Biochemist: The target is holo-[acyl-carrier-protein] synthase from Actinomycetes.

Target sequence: MAIRVGVDVVHISRMRRLLDQQPGLRTELFTSGERRTCGERRNGVGRLAARFAAKEAVLKAFGTGIGPRMRWIDVEIVTGALGRPSVQLYGEVAAVSARRGTQEIDVSLSHTGDVAVANAVVVTSPPDRPGEEEPSCCSS

Starting minibinder: DEEELLKKFEQKFEKSFEHHWKLIKKRLGGEGTEELRKEFRKEYDEAFEQFIEAFEEIMEDLQ

The two are predicted to dock like this:
């Protein structure tokens, strides 16, 4: 079993400027669920910046960064009951996660002042032989 | 104040470590995983050092 950790830091004012200057960027970086949760108002940019930091942190923990077939919306930060975040993966990012034998992904996000921060923890249980056979389906 | 802000993030990082570990330990069934916790602490501290570097860069941009 292995543990990997990723961390990212985002400048909130810079995020705000980019989102204001590029009309399509908000939908490129964030799912409709994320935009609905964080809100479209000025005060919501801090929460969006923290989610972007979380997406980066997750990809860093996988050791990939954003790859050529990956989209930012392939990593979704979902806010559950009591405000606890969780991670949903799609597309090529989900494929990488499956190949790594991912057992758990956890994130922590916050923002204070002009800074948003996230950390991500990825727990993997690598198979004895890569690609030889699938483990039982109960892992998903 | 820059130093006060960094201290707040440091405290949040330590709380996050314990919350992550609690989830990991619960997933593993609560069995003794001292070696895994030690590895996790090492990885977490390394990530915190990367955070410090990025934080300092951002604060320079805010000057």

Structural biologist: Every structure and binding effect we discuss is a computed prediction, not a measurement.

Biochemist: The first mutant is E43D, in the binder's second helix, where the glutamate rests against target V5. What does shortening it do?

Structural biologist: It ranks lower than the starting design, which remains our reference, the best design so far. The mutant cannot be placed on the target with confidence, so its contacts offer no explanation.

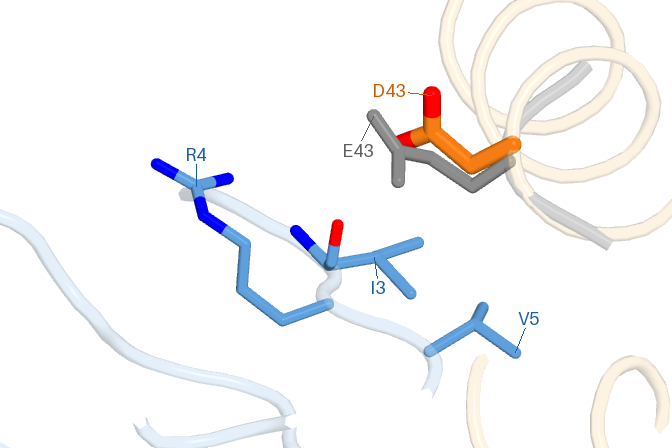
E43D, with the old side chain in gray, the new one in orange and target residues I3, R4 and V5 in blue. In every panel, a dashed line is a polar contact in that particular model; some don't hold up in repeat predictions, and the text doesn't count them.

Biochemist: In the first helix, binder L23 only grazes target D106. How does L23I fare?

Structural biologist: It ranks about level with the reference and is not kept. The isoleucine meets target E104, while a salt bridge between binder D61 and target R14 disappears. Moving the side chain's branch point seems to offer little beside these acidic residues.

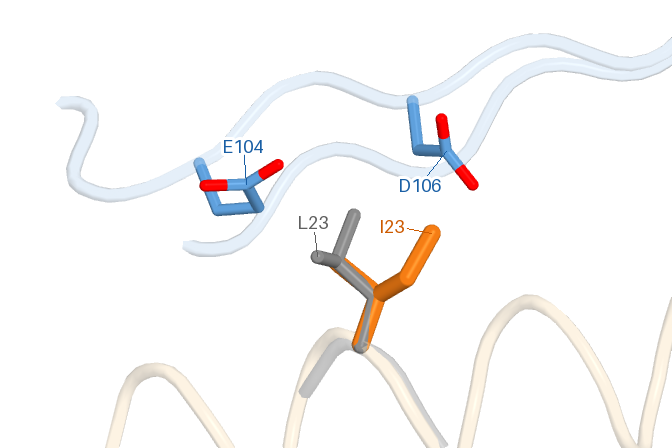
L23I beside target E104 and D106.

Biochemist: Farther along that helix, L28 touches target M1. What about L28F?

Structural biologist: That mutant is predicted to bind better and becomes the reference. The phenylalanine keeps target M1 and also reaches Q103, E104 and V123, so the larger ring probably covers surface that leucine leaves open. Elsewhere, binder H20 gains a hydrogen bond to target S108, and binder I24 meets target I3.

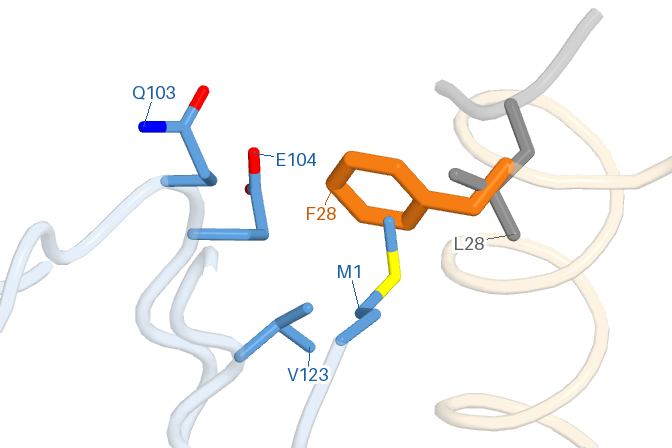
L28F among target M1, Q103, E104 and V123.

Biochemist: K12F replaces a first-helix lysine that lies against target S110. What happens?

Structural biologist: Predicted affinity is far higher, and the reference now carries L28F+K12F. The ring lies across target S108, L109, S110 and V117, although binder F51 loses contact with target V7. The likely advantage is that small serines leave room for a flat ring to settle onto the strands and reach the valine, with no charge to bury.

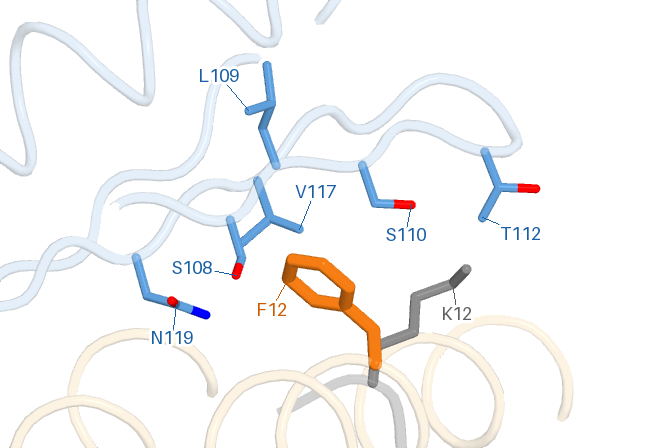
K12F with target S108, L109, S110 and V117.

Biochemist: Near the binder's N-terminus, L5 leans on target T112. How does L5E compare?

Structural biologist: It is inferior by the score, so leucine stays. The glutamate only brushes target T112 and G113. Its charged end presumably prefers water, whereas leucine can cover the threonine's methyl group.

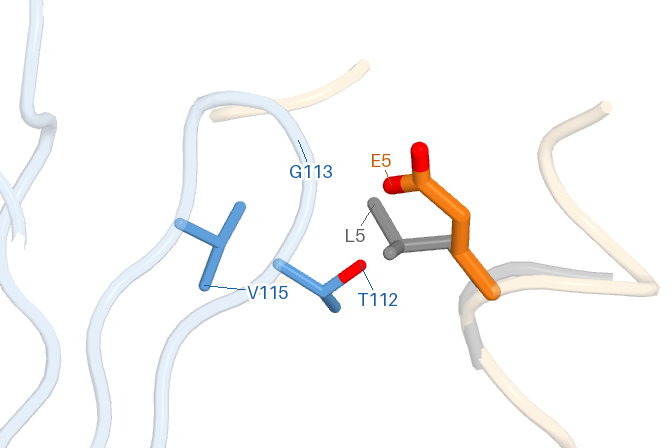
L5E near target T112, G113 and V115.

Biochemist: A47S adds a hydroxyl in the second helix, where the alanine faces target V5 and V7. What is the result?

Structural biologist: The mutation is computed to be unfavorable and is dropped. Serine touches the same valines, and binder S16 gains a hydrogen bond to target N119. I infer that burying a hydroxyl against nonpolar side chains costs more than that bond returns.

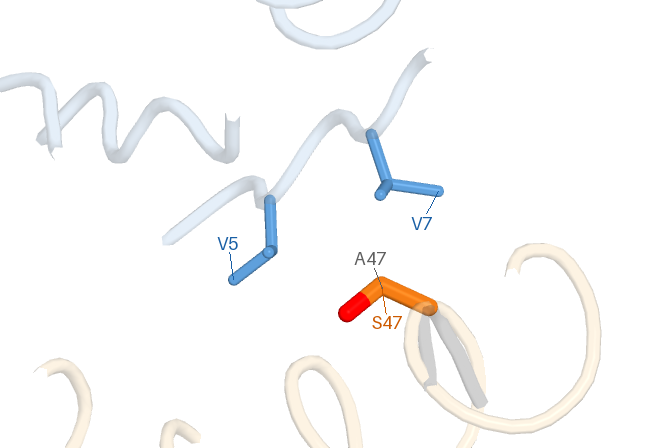
A47S facing target V5 and V7.

Biochemist: Binder F12 now covers target S108, L109, S110 and V117. What does F12W do?

Structural biologist: Predicted affinity is essentially unchanged, so the reference keeps phenylalanine. Tryptophan retains those contacts and adds target A118. The site apparently accommodates a bigger ring, but the smaller one may already cover the useful surface.

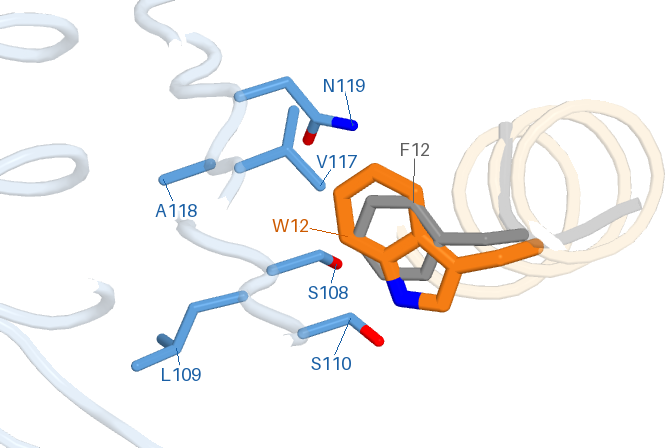
F12W with target S108, L109, S110, V117 and A118.

Biochemist: Back at binder L5, next to target T112, how does the uncharged replacement L5N do?

Structural biologist: It is predicted to bind worse and is set aside. Asparagine still touches target T112, but binder R27 loses its hydrogen bond to the backbone of target Q103. Together with L5E, this suggests that the position prefers a nonpolar side chain, and that simply reaching the threonine is not enough.

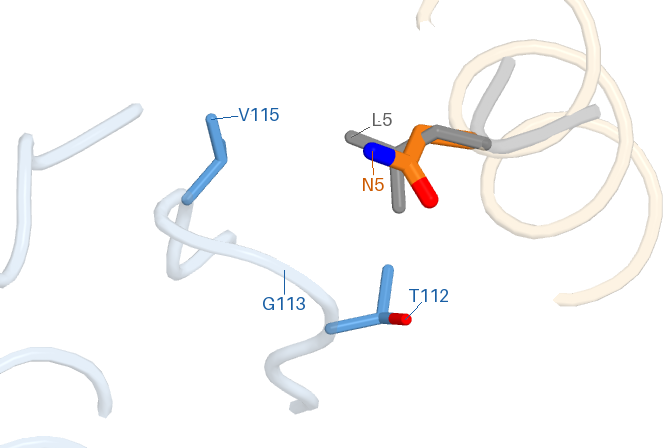
L5N beside target T112, G113 and V115.

Biochemist: In the second helix, F51 sits on target V9 and V117. What comes of F51V?

Structural biologist: It ranks far lower, and F51 stays. The valine touches target V7 in place of those partners. Binder F9 also loses target T112, and binder A54 loses target V9. Valine is probably too short to fill the ring's space, and the effect seems to spread to both helices.

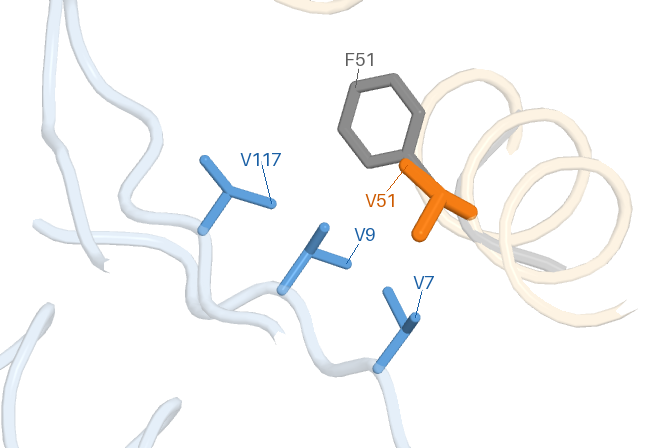
F51V with target V7, V9 and V117.

Biochemist: Binder E39, earlier in that helix, makes only glancing contact with target M1, A2 and I3. And E39L?

Structural biologist: It is neither superior nor inferior by the score, so the reference stands. Leucine settles against target I3, and binder F13 picks up target N119. This position may be too peripheral for added nonpolar contact to matter.

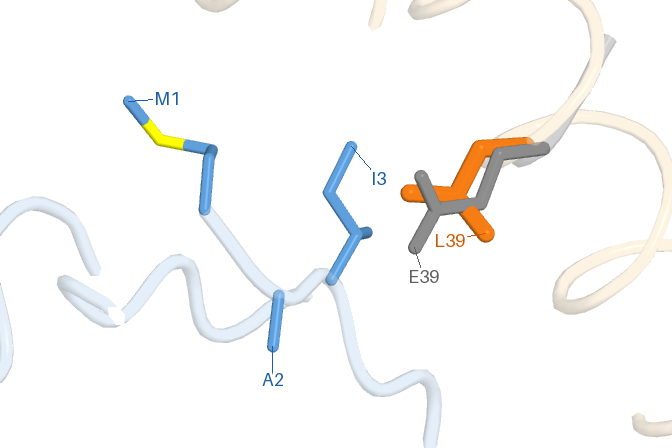
E39L near target M1, A2 and I3.

Biochemist: F51L puts leucine in place of the ring that contacts target V9 and V117. How does that compare with the reference?

Structural biologist: Its predicted affinity is much lower, so it is not carried forward. Leucine reaches target V7, D8 and V9 but misses V117, and binder A54 again parts from target V9. Hydrophobicity alone seems insufficient here; the ring's reach and flat shape probably matter.

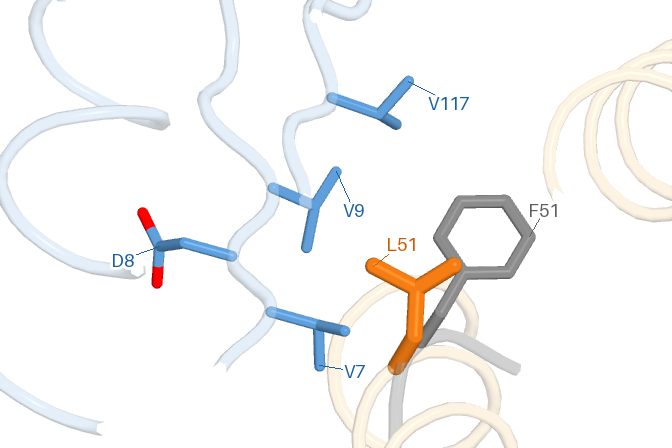
F51L among target V7, D8, V9 and V117.

Biochemist: E43D comes up again, now on the L28F+K12F reference, where the glutamate still touches target V5. What happens in this setting?

Structural biologist: This time it ranks about the same, and it is not adopted. Aspartate only skims target I3 and V5, and binder Y44 loses contact with target V5. Perhaps the added phenylalanines make the interface more tolerant, though the uncertain pose of the earlier mutant limits the comparison.

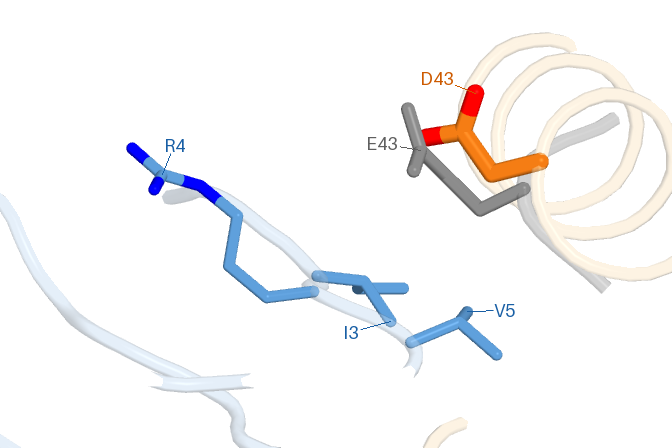
E43D beside target I3, R4 and V5.

Biochemist: In the first helix, I24 contacts target I3 and V123. What does I24L change?

Structural biologist: The mutation is computed to be roughly neutral, so isoleucine remains. Leucine shifts to target V121, while binder Y44 loses its packing against target N119 and binder L62 leaves target D114. Either isomer can plausibly find a partner on this nonpolar patch.

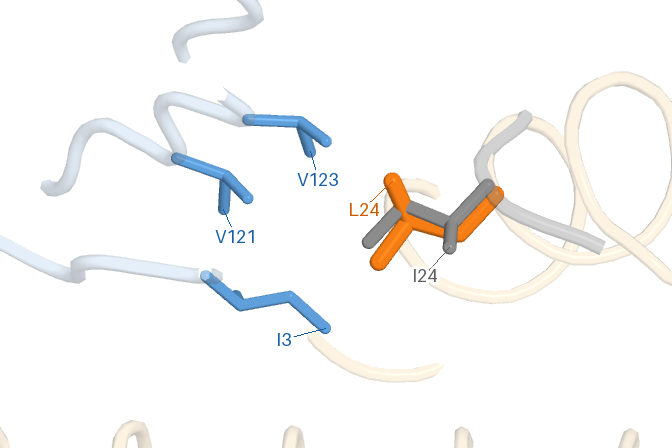
I24L with target I3, V121 and V123.

Biochemist: E39K reverses the charge of the glutamate that lightly brushes target M1, A2 and I3. Does the ranking move?

Structural biologist: Hardly at all, and the reference is unchanged. Lysine finds no lasting contact with the target, and binder L62 loses target D114. With acidic, basic and nonpolar residues ranking alike, position 39 appears to contribute little.

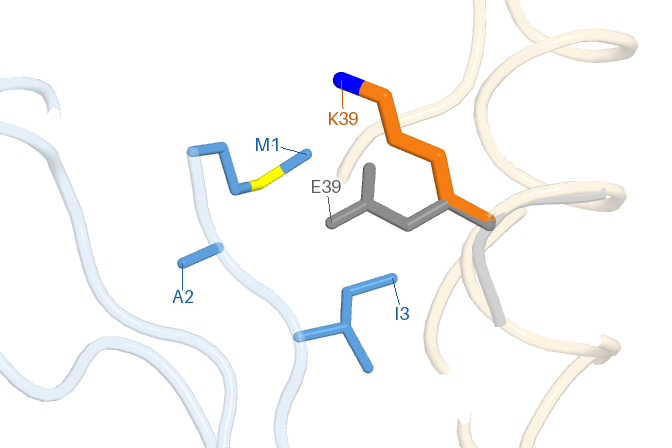
E39K near target M1, A2 and I3.

Biochemist: F51Y adds a hydroxyl to the ring lying on target V9 and V117. What is the prediction?

Structural biologist: It is predicted to bind far worse, so phenylalanine is retained. Tyrosine keeps target V9 but loses V117. Binder F13 trades target V117 for N119, and binder Y44 no longer rests against that asparagine. The hydroxyl probably fits poorly among the valines and shifts the binder. Every replacement tried at position 51 loses its contact with target V117, which may be the common cause.

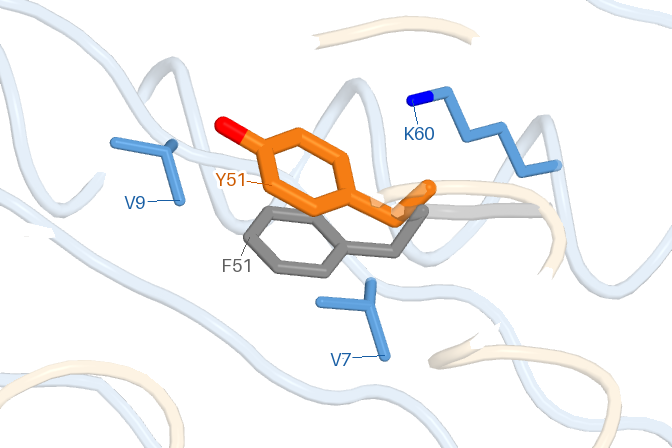
F51Y, with the old binder laid onto the new pose, near target V7, V9 and K60.

Biochemist: F12Y makes the same chemical change over target S108, L109, S110 and V117. How does it rank?

Structural biologist: About even with the reference, which keeps F12. Tyrosine preserves those contacts and hydrogen-bonds to target S108 and N119, including their backbones. Binder F13 gains target N119, but binder H20 loses its hydrogen bond to that residue, and binder I24 loses target V123. These more polar surroundings seem able to satisfy a hydroxyl, with gains and losses perhaps cancelling.

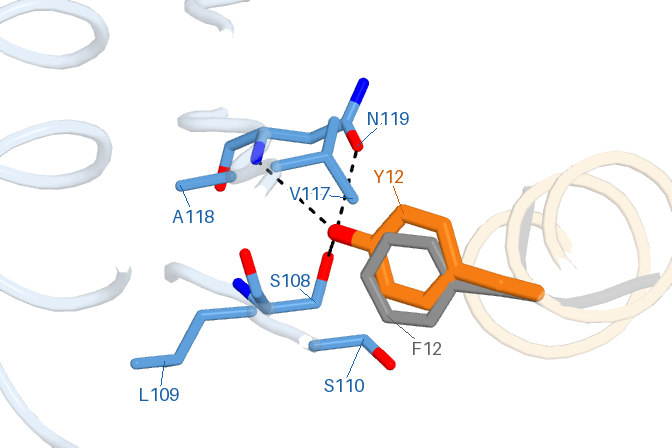
F12Y with target S108, L109, S110, V117 and N119.

Biochemist: Binder R27, in the first helix, forms a salt bridge with target E104 and a hydrogen bond to the backbone of target Q103. What about R27Y?

Structural biologist: The mutant ranks lower, so arginine stays. Tyrosine lies against target E104 but makes neither polar interaction. Binder F28 also loses target E104, and binder L62 loses target D114. A neutral ring probably cannot replace a positive charge paired with that glutamate.

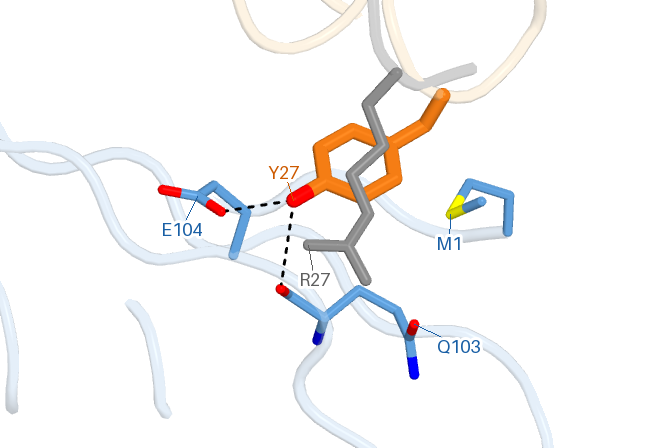
R27Y beside target M1, Q103 and E104.

Biochemist: In the same helix, H20 hydrogen-bonds to target D106, S108 and N119 and nestles against D106, V107 and V121. What does H20L do?

Structural biologist: Predicted affinity is lower, and histidine is kept. Leucine still touches target D106 and V121, but its side chain cannot form hydrogen bonds. Binder Y44 also loses its packing against target V5 and N119. Histidine likely suits this spot because it both fills space and satisfies the polar groups it covers.

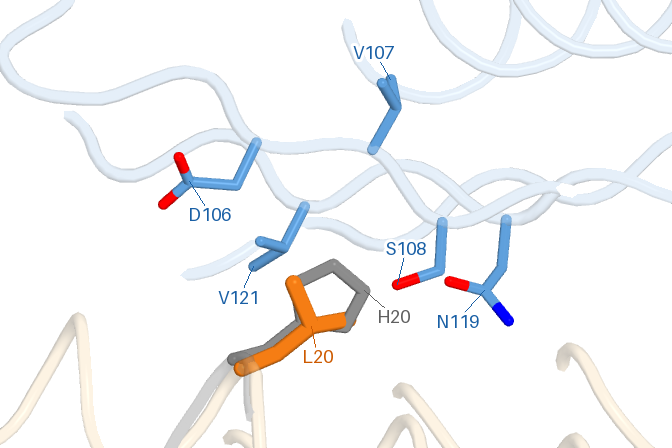
H20L among target D106, V107, S108, N119 and V121.

Biochemist: Which design is best overall?

Structural biologist: The L28F+K12F mutant, which ranks far higher than the start and has a confidently predicted interface.

Its sequence is: DEEELLKKFEQFFEKSFEHHWKLIKKRFGGEGTEELRKEFRKEYDEAFEQFIEAFEEIMEDLQ

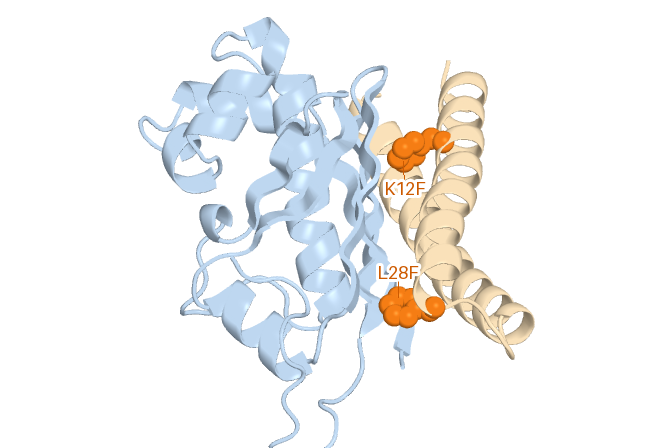
The whole final complex, with the target in pale blue, the binder in pale orange and the L28F+K12F side chains as orange spheres.

Biochemist: So what does this target want from a binder?

Structural biologist: The predictions favor two helices laid across the target's strands, with aromatic rings at particular spots. Binder position 12 does much better with a ring than with lysine over target S108 to S110 and V117, and phenylalanine, tryptophan and tyrosine serve about equally. Position 28 favors phenylalanine over leucine near target M1 and V123. Position 51, on target V9 and V117, is stricter: phenylalanine ranks far above valine, leucine and tyrosine.

They also favor leucine at binder position 5 and alanine at 47, along with polar partners where the target is polar: binder H20 for target D106, S108 and N119, and binder R27 for target Q103 and E104. Binder F9, F13, F40 and Y44 cover more of the valine-rich face, though no mutant tests them directly.

The changes tried at binder positions 23, 24 and 39 make little difference, and shortening E43 is neutral at best. By these predictions, the things to avoid are polar groups at 5, 47 and 51, a smaller side chain at 51, and giving up the polar interactions of H20 or R27 for packing alone.